# A Nanobody Against a TNase-like Protein from Desulfurobacterium

Nonpolar side chains favor burial, whereas charged ones resist losing their water unless a partner replaces it. The site studied here, on a TNase-like domain-containing protein from Desulfurobacterium, mixed both kinds across helices, strands and loops, so a binder had to cover the first without stranding the second. All structures and binding effects below were estimated by modeling, and none was tested experimentally.

Target sequence: MEGKIKTVRTIFKNGVFEPMENINLPEGSEAVVVFLEVPIFEKKPSWWDEVSGDENWKRALNRLVERIKEIVIPEELKLIDREGEREVIIILEGDETAFLRTLMEAGYHIYKTTGIFFPIQVISRKRLKRWQEFDREISRLIRDGISLL

Starting nanobody: DVQLVESGGGLVQPGGSLRLSCAASGRGAITYVMGWFRQAPGKEREFVVAIRSNGRTDDAVSLEGRFTISRDNAKNTVYLQINSLRPEDTAVYYCASSLYNILTRLSNEEYYDYWGQGTLVTVSS

Co-folded model of the target and the binder:
Amino acid sequence: MEGKIKTVRTIFKNGVFEPMENINLPEGSEAVVVFLEVPIFEKKPSWWDEVSGDENWKRALNRLVERIKEIVIPEELKLIDREGEREVIIILEGDETAFLRTLMEAGYHIYKTTGIFFPIQVISRKRLKRWQEFDREISRLIRDGISLL
Amino acid sequence: DVQLVESGGGLVQPGGSLRLSCAASGRGAITYVMGWFRQAPGKEREFVVAIRSNGRTDDAVSLEGRFTISRDNAKNTVYLQINSLRPEDTAVYYCASSLYNILTRLSNEEYYDYWGQGTLVTVSS
């Protein structure tokens, strides 16, 4: 063996690094894990104090927000409260259909890794405006929402 | 690209019951809301009942609880149970769906993106 260094993607879960791909190593093999030591939460987002909730819930929300921004550049990203049910609404300039599944999967990923479920709504500005024309409650719900940007 | 197919319509006697079905299919057929509307001859289409993916429902108060909706999320299918049928229930019944969680009331047909072709229910007098 030529002594090559190989890298493999892992996920830190339940106190261990689990490989995200198949590894063919002899039983009892040793490896070194190299990771960047950074504070888990170094900087609070601008909305942190405006949003109510325990810190674990708010940290999970922040992870969701950062994941959303990796997928799209939202025109608006808001936390809305509908009769005690809080929901994340992602307002896009363009057609939302290309992103619906991928953005919903981001929410599911956060749920799988934190146990916290965030309902997500993805909507284009055009569709939202059309809804606002026939339903006056929509404008109030959006206006009263807390920006997560 | 969601297709809705209603079934179960037909001729019934007053006082009878009928069960309608609506199956949603097609590429990306994730529906948050499914519902039923109806249009009697010479009248405007009206809301009957709708159900969200979480099982919560809204129904038209004027129908006096005679219409019950249920949903099978695994089959992406909704059912409409109609009891105590009256001649004025004669109408074409339409299934409708929205890909979006409707943030307010489900009764406004403008929220629904996809519509079935309808199934005729005739109540003989």
């Amino acid at each position: 063996m030529e002594g090559k260094i190989k890298t493999v993607r892992t996920i830190f879960k339940n106190g261990v690094f689990e490989p995200m791909e198949n590894i063919n190593l002899p039983e009892g093999s040793e490896a070194v894990v190299v990771f960047l030591e950074v504070p888990i939460f170094e900087k609070k987002p601008s909305w942190w104090d405006e949003v109510s909730g325990d810190e674990n819930w708010k940290r999970a929300l922040n992870r969701l927000v950062e994941r959303i921004k990796e997928i799209v550049i939202p025109e608006e990203l808001k936390l809305i409260d509908r009769e005690g049910e809080r929901e994340v609404i992602i307002i896009l300039e363009g057609d939302e259909t290309a992103f619906l599944r991928t953005l919903m999967e981001a929410g599911y990923h956060i749920y799988k890794t934190t146990g916290i479920f965030f309902p997500i709504q993805v909507i284009s500005r055009k569709r939202l405006k059309r809804w606002q024309e026939f339903d006056r409650e929509i404008s109030r719900l959006i206006r009263d929402g807390i920006s997560l940007l | 690209d969601v297709q809705l197919v209603e079934s179960g319509g037909g001729l019934v006697q007053p006082g009878g019951s009928l069960r309608l079905s609506c199956a949603a299919s097609g590429r990306g057929a994730i529906t948050y809301v499914m519902g039923w509307f109806r249009q009697a001859p010479g009248k405007e289409r009206e809301f009957v009942v709708a159900i969200r993916s979480n099982g919560r429902t809204d129904d038209a108060v004027s129908l006096e609880g005679r219409f019950t909706i249920s949903r099978d999320n695994a089959k992406n299918t909704v059912y409409l149970q109609i009891n105590s049928l009256r001649p004025e229930d004669t109408a074409v019944y339409y299934c409708a769906s929205s890909l979006y969680n409707i943030l307010t009331r489900l009764s406004n047909e403008e929220y629904y993106d996809y519509w079935g072709q309808g199934t005729l229910v005739t109540v003989s007098s």

Residues are numbered sequentially along each chain, without an antibody numbering scheme. The nanobody made most of its contacts through its third complementarity-determining loop, CDR3. Every substitution was in the binder, and each mutant was made from and compared with the working design, the best one up to that point.

## The CDR3 side chains and the helical face

With Tyr100His, affinity for the target was predicted to stay about the same. Tyrosine had hydrogen-bonded to the target's Glu96 and Arg127 and rested against Trp131. Histidine kept the Glu96 bond and the Trp131 contact, gave up the Arg127 bond, and gained one to the backbone of Val122. A smaller polar ring apparently made an even trade, and the tyrosine stayed.

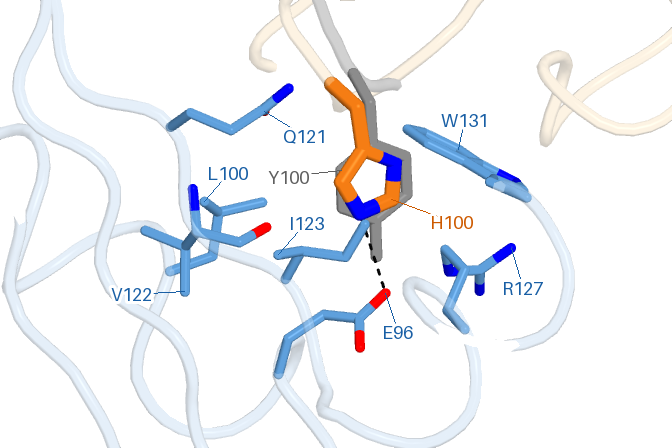
Tyr100His, with the old side chain in gray, the new one in orange, and target residues including Glu96, Val122, Arg127 and Trp131 in blue. Each close-up shows one of several predicted models, with close polar atoms joined by dashes; the text goes by what most predictions agree on, which may be fewer bonds.

Predicted binding for the mutant combining Tyr100Leu, Ile102Phe and Tyr111Arg was far weaker than for the working design. No reliable binding mode emerged. Leucine could not supply Tyr100's side-chain hydrogen bonds, and arginine replaced a ring that had covered the target's Trp131 and Phe134. Either loss could have mattered, as could the added bulk at position 102.

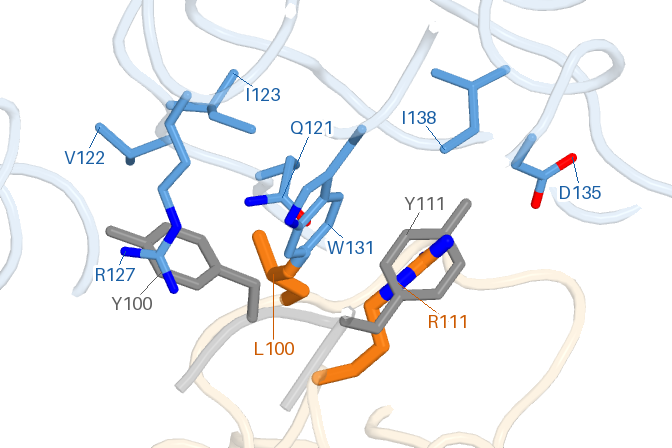
Tyr100Leu and Tyr111Arg near the target's Arg127, Trp131 and Asp135.

Together, Tyr32Met, Tyr100Leu and Leu103Phe were expected to weaken the complex, and its geometry became uncertain. Besides removing the polar ring at position 100, they altered a CDR1 contact with the target's Met104 and enlarged a side chain that had lain against the target's Ile80 and Ile138. Their separate effects were unresolved.

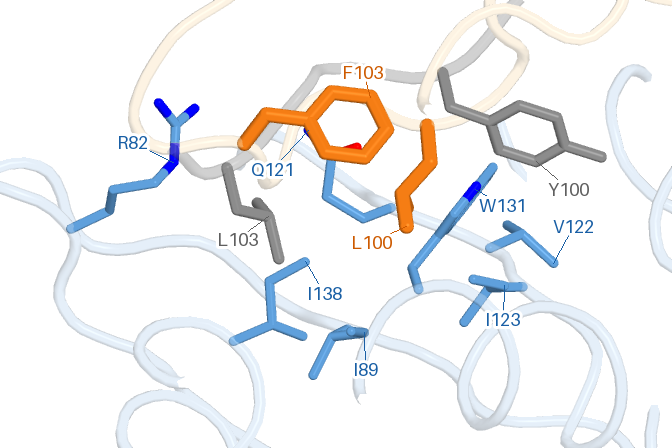
Tyr100Leu and Leu103Phe among the target's Arg82, Ile89, Trp131 and Ile138.

Given Arg52Gln, Asn108Trp and Glu110Leu, the binder was predicted to bind worse, with no dependable placement on the target. Glutamine removed a positive charge near the target's Arg82, which in principle relieves repulsion. Any such benefit may have been outweighed by replacing the polar side chains against the target's Phe134 with hydrophobic ones.

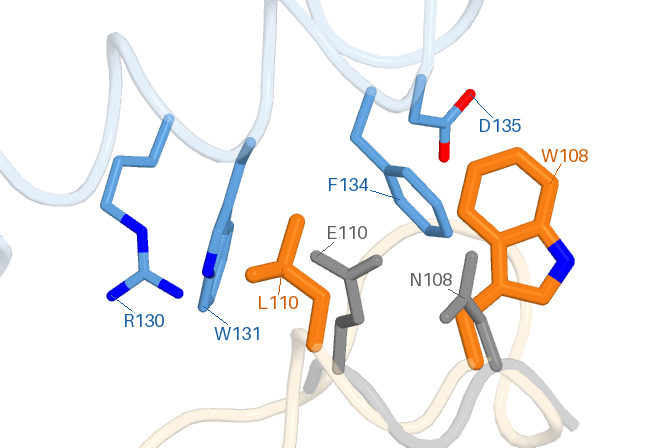
Glu110Leu and Asn108Trp beside the target's Arg130, Trp131 and Phe134.

With Glu110Tyr alone, computed affinity decreased. Tyrosine touched the target's Phe134 just as glutamate had, so the contacts did not explain the decline. One possibility was that an acid better suited the neighborhood of the target's Arg130.

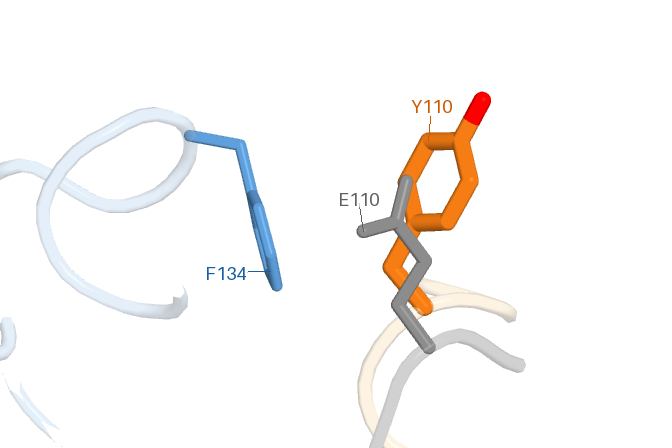
Glu110Tyr against the target's Phe134.

## The surface around the target's Trp131 and the adjoining strands

Modeled binding for the mutant carrying Arg27Lys, Leu103Pro and Tyr111Val was stronger, and it became the working design. The nanobody shifted on the site. Proline met the target's Trp131, whereas leucine had touched Ile80 and Ile138; valine preserved contact with Trp131 and Phe134 but lost tyrosine's bond to Asp135. Lys27 lay near the target's Arg101, an unpromising pairing of like charges.

The binder's Tyr100 also exchanged its bond to the target's Arg127 for one to the Val122 backbone. Smaller side chains and a stiffer loop may have allowed better seating, although no substitution could be credited individually.

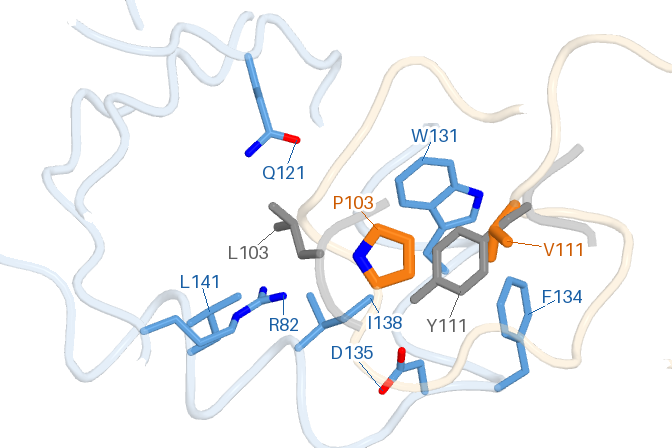
Leu103Pro and Tyr111Val near the target's Trp131, Phe134, Asp135 and Ile138.

The combination of Tyr32Lys, Asn101Arg and Glu110Ile was expected to weaken the complex greatly, and it yielded no trustworthy arrangement. Tyr32 had bonded to the backbone of the target's Ile120. Asn101 had bonded to Glu87 and made backbone hydrogen bonds with Arg82 and Gln121. Arginine could in principle pair with Glu87, but its length and the nearby Arg82 may have worked against it.

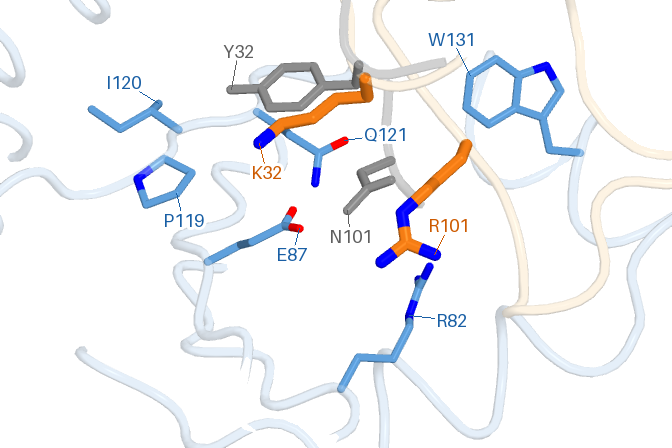
Asn101Arg and Tyr32Lys, laid onto the earlier design's pose, near the target's Arg82, Glu87, Ile120 and Gln121.

Given Arg52Glu, Arg105Gln and Val111Leu, the binder was predicted to bind far worse and could not be placed with assurance. Reversing the charge near the target's Arg82 was therefore insufficient in this combination. The mutant also removed a positive charge beside the target's Asp135 and lengthened the side chain against Trp131 and Phe134, either of which might have been costly.

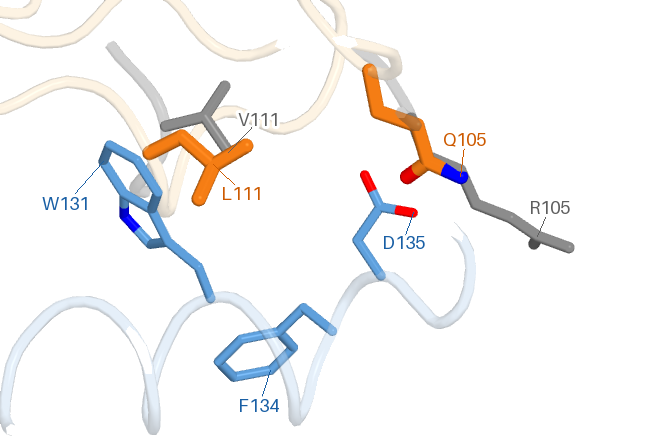
Val111Leu and Arg105Gln beside the target's Trp131, Phe134 and Asp135.

With Ile102Pro, Val111Ile and Asp113Glu, predicted affinity fell sharply, leaving the binding mode undefined. Ile102 had nestled against the target's Ile89, Ile123 and Ile138 while making backbone hydrogen bonds with Arg82 and Gln121. Proline lacks an amide hydrogen and restricts the backbone, making it a plausible cause, though the two more conservative substitutions were not isolated.

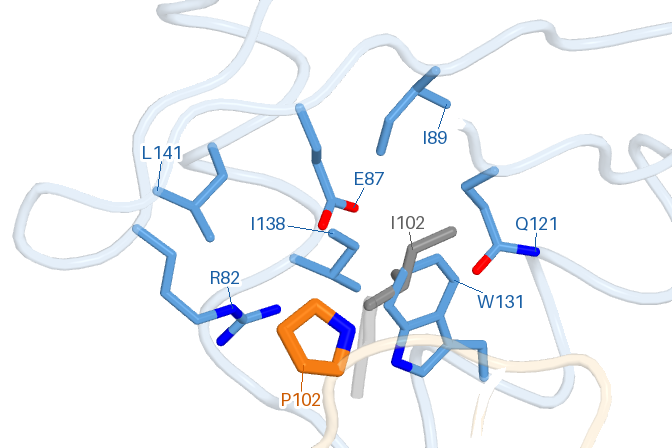
Ile102Pro among the target's Arg82, Ile89, Gln121 and Ile138.

## CDR1 and the target's Arg127–Asp135 stretch

Computed binding for the Ile30Val mutant was about level with the working design, which was retained. Neither side chain made lasting contact with the target, so trimming a methyl group from this CDR1 position apparently mattered little.

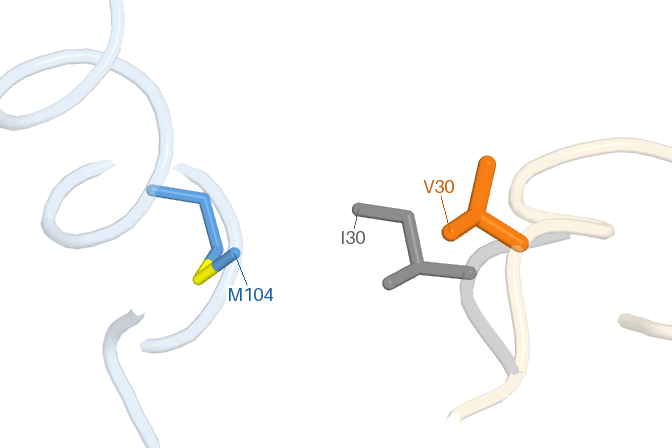
Ile30Val with the target's Met104.

Together, Val33Ile, Arg56Tyr and Glu110Asp were expected to strengthen the complex, and all were carried forward. Position 33 remained out of steady contact, and Tyr56 gave up arginine's salt bridge to the target's Glu83. Glu110 had simply leaned on the target's Phe134; aspartate kept that contact while adding a salt bridge to Arg130 and hydrogen bonds with Trp131.

The shorter acid seemed to hold its carboxylate where the helix could use it. This was the most visible explanation for the gain, although the substitution was never tried alone.

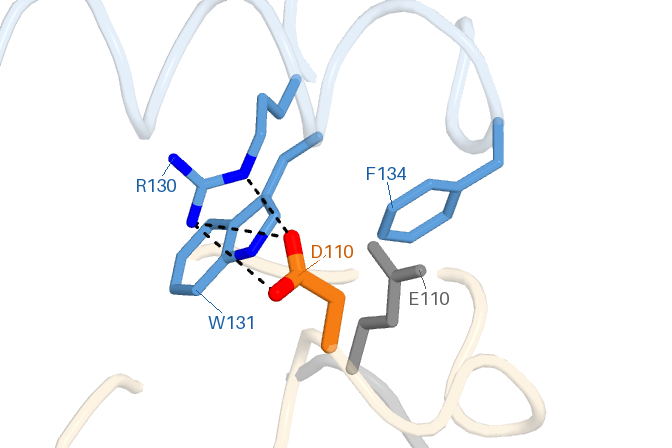
Glu110Asp with the target's Arg130, Trp131 and Phe134.

Given Ile102Met, Thr104Val and Asp110Leu, the binder was predicted to bind far worse, and no credible complex formed in the model. Valine resembles threonine in shape but lacks the hydroxyl that had bonded to the target's Asp135, and leucine could not pair with Arg130. These losses may have stranded target charges, while methionine added flexibility at a closely surrounded position.

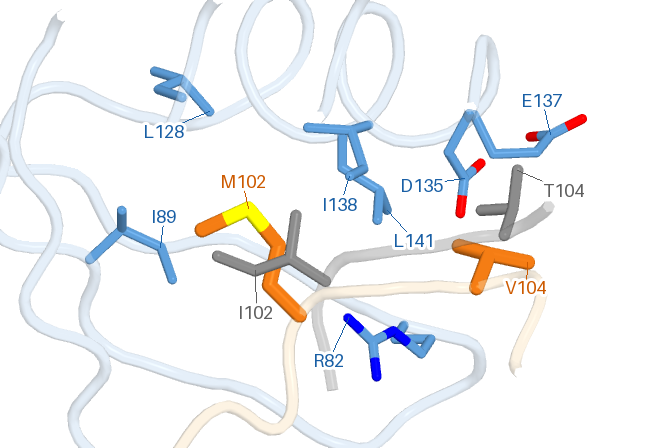
Ile102Met and Thr104Val near the target's Arg82, Ile89, Asp135 and Ile138.

With Asp113Tyr, modeled affinity decreased. Aspartate had formed a salt bridge with the target's Arg127, whereas tyrosine lay against the target's Thr97 and Leu100. Since this was the only substitution, the new surface contact seemed a poor exchange for the ion pair.

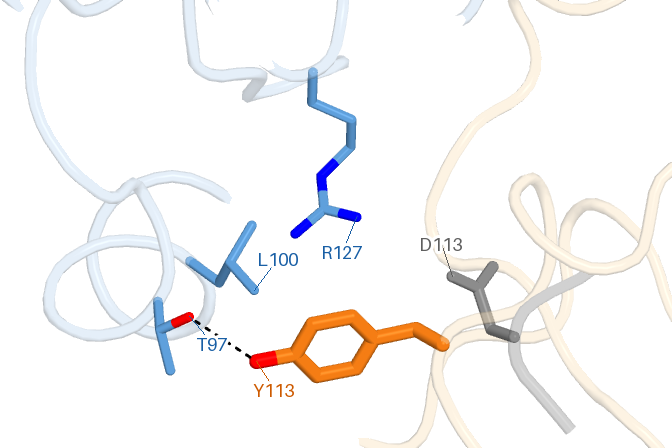
Asp113Tyr with the target's Thr97, Leu100 and Arg127.

## Along CDR3, from position 100 to position 113

Predicted binding for the mutant with Ile102Leu, Pro103Ala and Asp110Arg was far below that of the working design, and its orientation was unresolved. Leucine changed the branching beside the target's Ile138, alanine removed the ring that touched Trp131, and arginine put a positive charge where aspartate had paired with Arg130. Repulsion was a reasonable suspect, but this mutant could not apportion the loss.

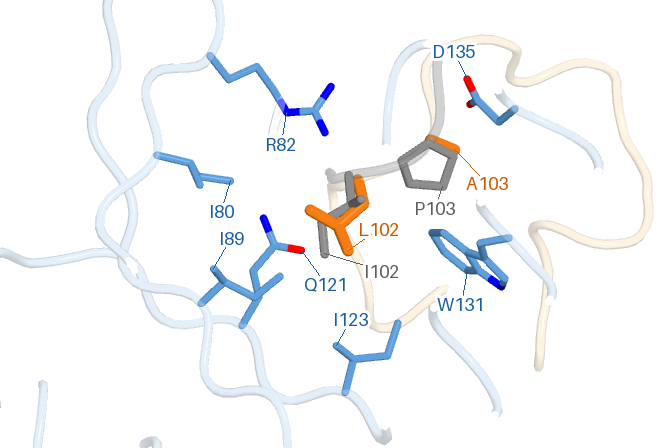
Ile102Leu and Pro103Ala near the target's Arg82, Ile89, Gln121 and Trp131.

The set Arg105Gly, Asn108Asp and Asp113Asn was expected to weaken the complex severely, and no convincing fit was found. Glycine removed a side chain that had rested on the target's Asp135 and may have loosened the loop. Position 108 acquired a charge against the target's Phe134, while position 113 lost the charge that paired with Arg127.

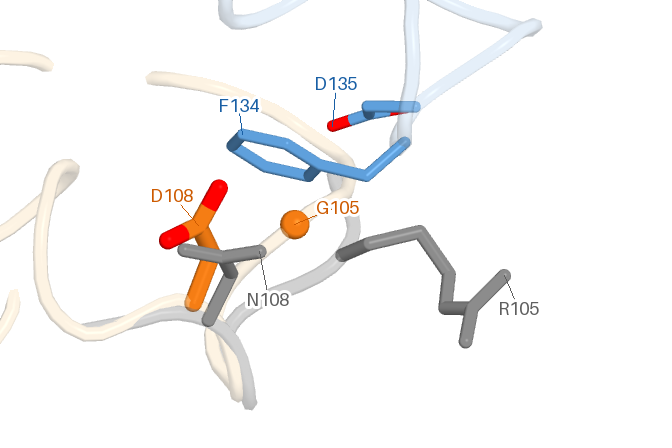
Arg105Gly and Asn108Asp, laid onto the earlier design's pose, beside the target's Phe134 and Asp135.

Given Asp113Trp, the binder was predicted to bind far worse. Like tyrosine, tryptophan could not form the salt bridge to the target's Arg127, but here the whole binding mode became doubtful. The larger ring may have added crowding to the loss of charge.

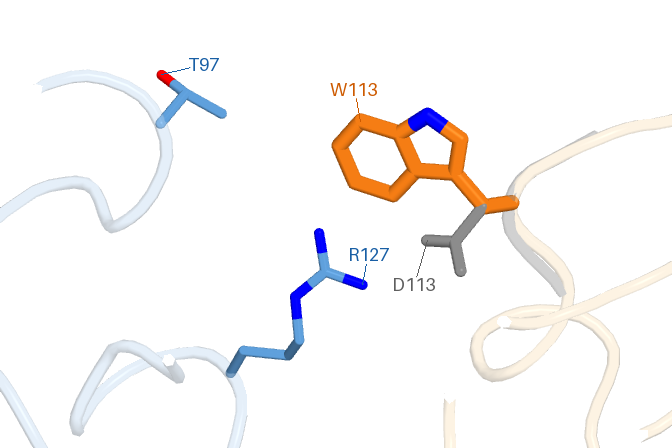
Asp113Trp, laid onto the earlier design's pose, near the target's Thr97 and Arg127.

With Ile102Leu alone, predicted affinity increased, and this mutant became the working design. Leucine kept the contact with the target's Ile138 and the backbone bond with Arg82, and regained a backbone bond with Gln121, although it no longer lay against Ile89, Gln121 or Ile123. Moving the branch away from the main chain may have let the loop meet the strands more comfortably. The earlier loss in a mutant containing this leucine thus probably arose from Pro103Ala, Asp110Arg or both.

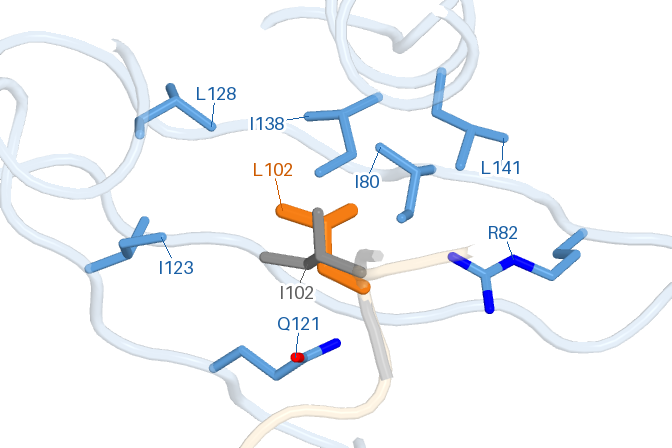
Ile102Leu among the target's Arg82, Gln121, Ile123 and Ile138.

Computed binding for the mutant bearing Tyr100Phe, Asn108Ser and Asp113Arg was far weaker. Phenylalanine still touched the target's Arg127 and Trp131 but lacked the bonds to Glu96 and Val122, while serine maintained contact with Phe134. Arginine only grazed Thr97, and the binder's Asp110 took up a salt bridge with the target's Arg127. That rearrangement apparently failed to offset the missing hydroxyl and reversed charge, whose costs were not separated.

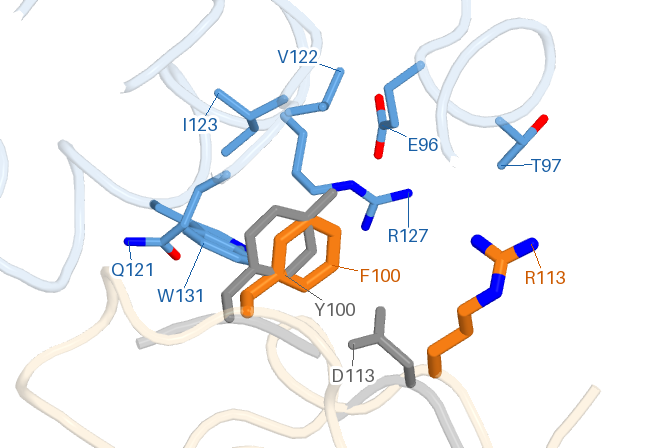
Tyr100Phe and Asp113Arg near the target's Glu96, Thr97, Val122, Arg127 and Trp131.

## The interface as a whole

The best design carried Arg27Lys, Val33Ile, Arg56Tyr, Ile102Leu, Leu103Pro, Glu110Asp and Tyr111Val. It was predicted to bind far better than the starting nanobody, with a well-defined modeled interface.

Final nanobody: DVQLVESGGGLVQPGGSLRLSCAASGKGAITYIMGWFRQAPGKEREFVVAIRSNGYTDDAVSLEGRFTISRDNAKNTVYLQINSLRPEDTAVYYCASSLYNLPTRLSNEDVYDYWGQGTLVTVSS

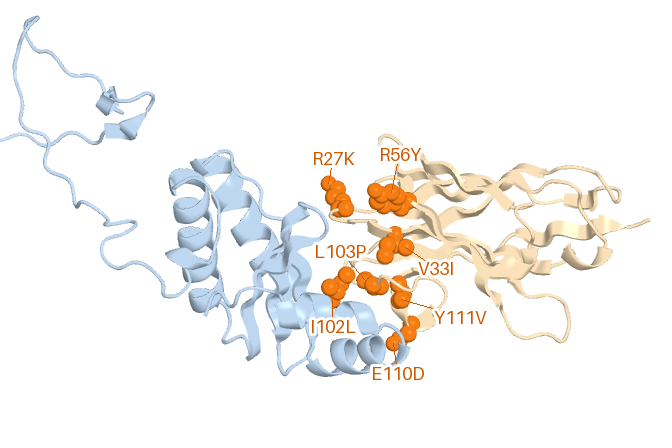
The final complex, with the target in pale blue, the binder in pale orange, and side chains that differ from the start as orange spheres.

The predictions favored an interface carried by CDR3, with polar groups matched to specific partners. Position 100 suited a hydrogen-bonding ring, tyrosine or histidine, directed at the target's Glu96 and Val122. The binder's Asn101 engaged the target's Glu87, and leucine at 102 combined backbone bonding to the strands with contact to Ile138. Thr104 and Arg105 held the target's Asp135. Compact Pro103 and Val111 covered the target's Trp131 and Phe134, respectively, though their benefit was seen only within a group of substitutions.

At positions 110 and 113, the predictions favored aspartates facing the target's Arg130 and Arg127. The clearest thing to avoid was an aromatic ring in place of either acid. Removing hydrogen-bonding groups at 100 or 104, putting proline at 102, or reversing the charge at 110 or 113 also accompanied predicted losses, but only in combinations, so those cautions were less certain.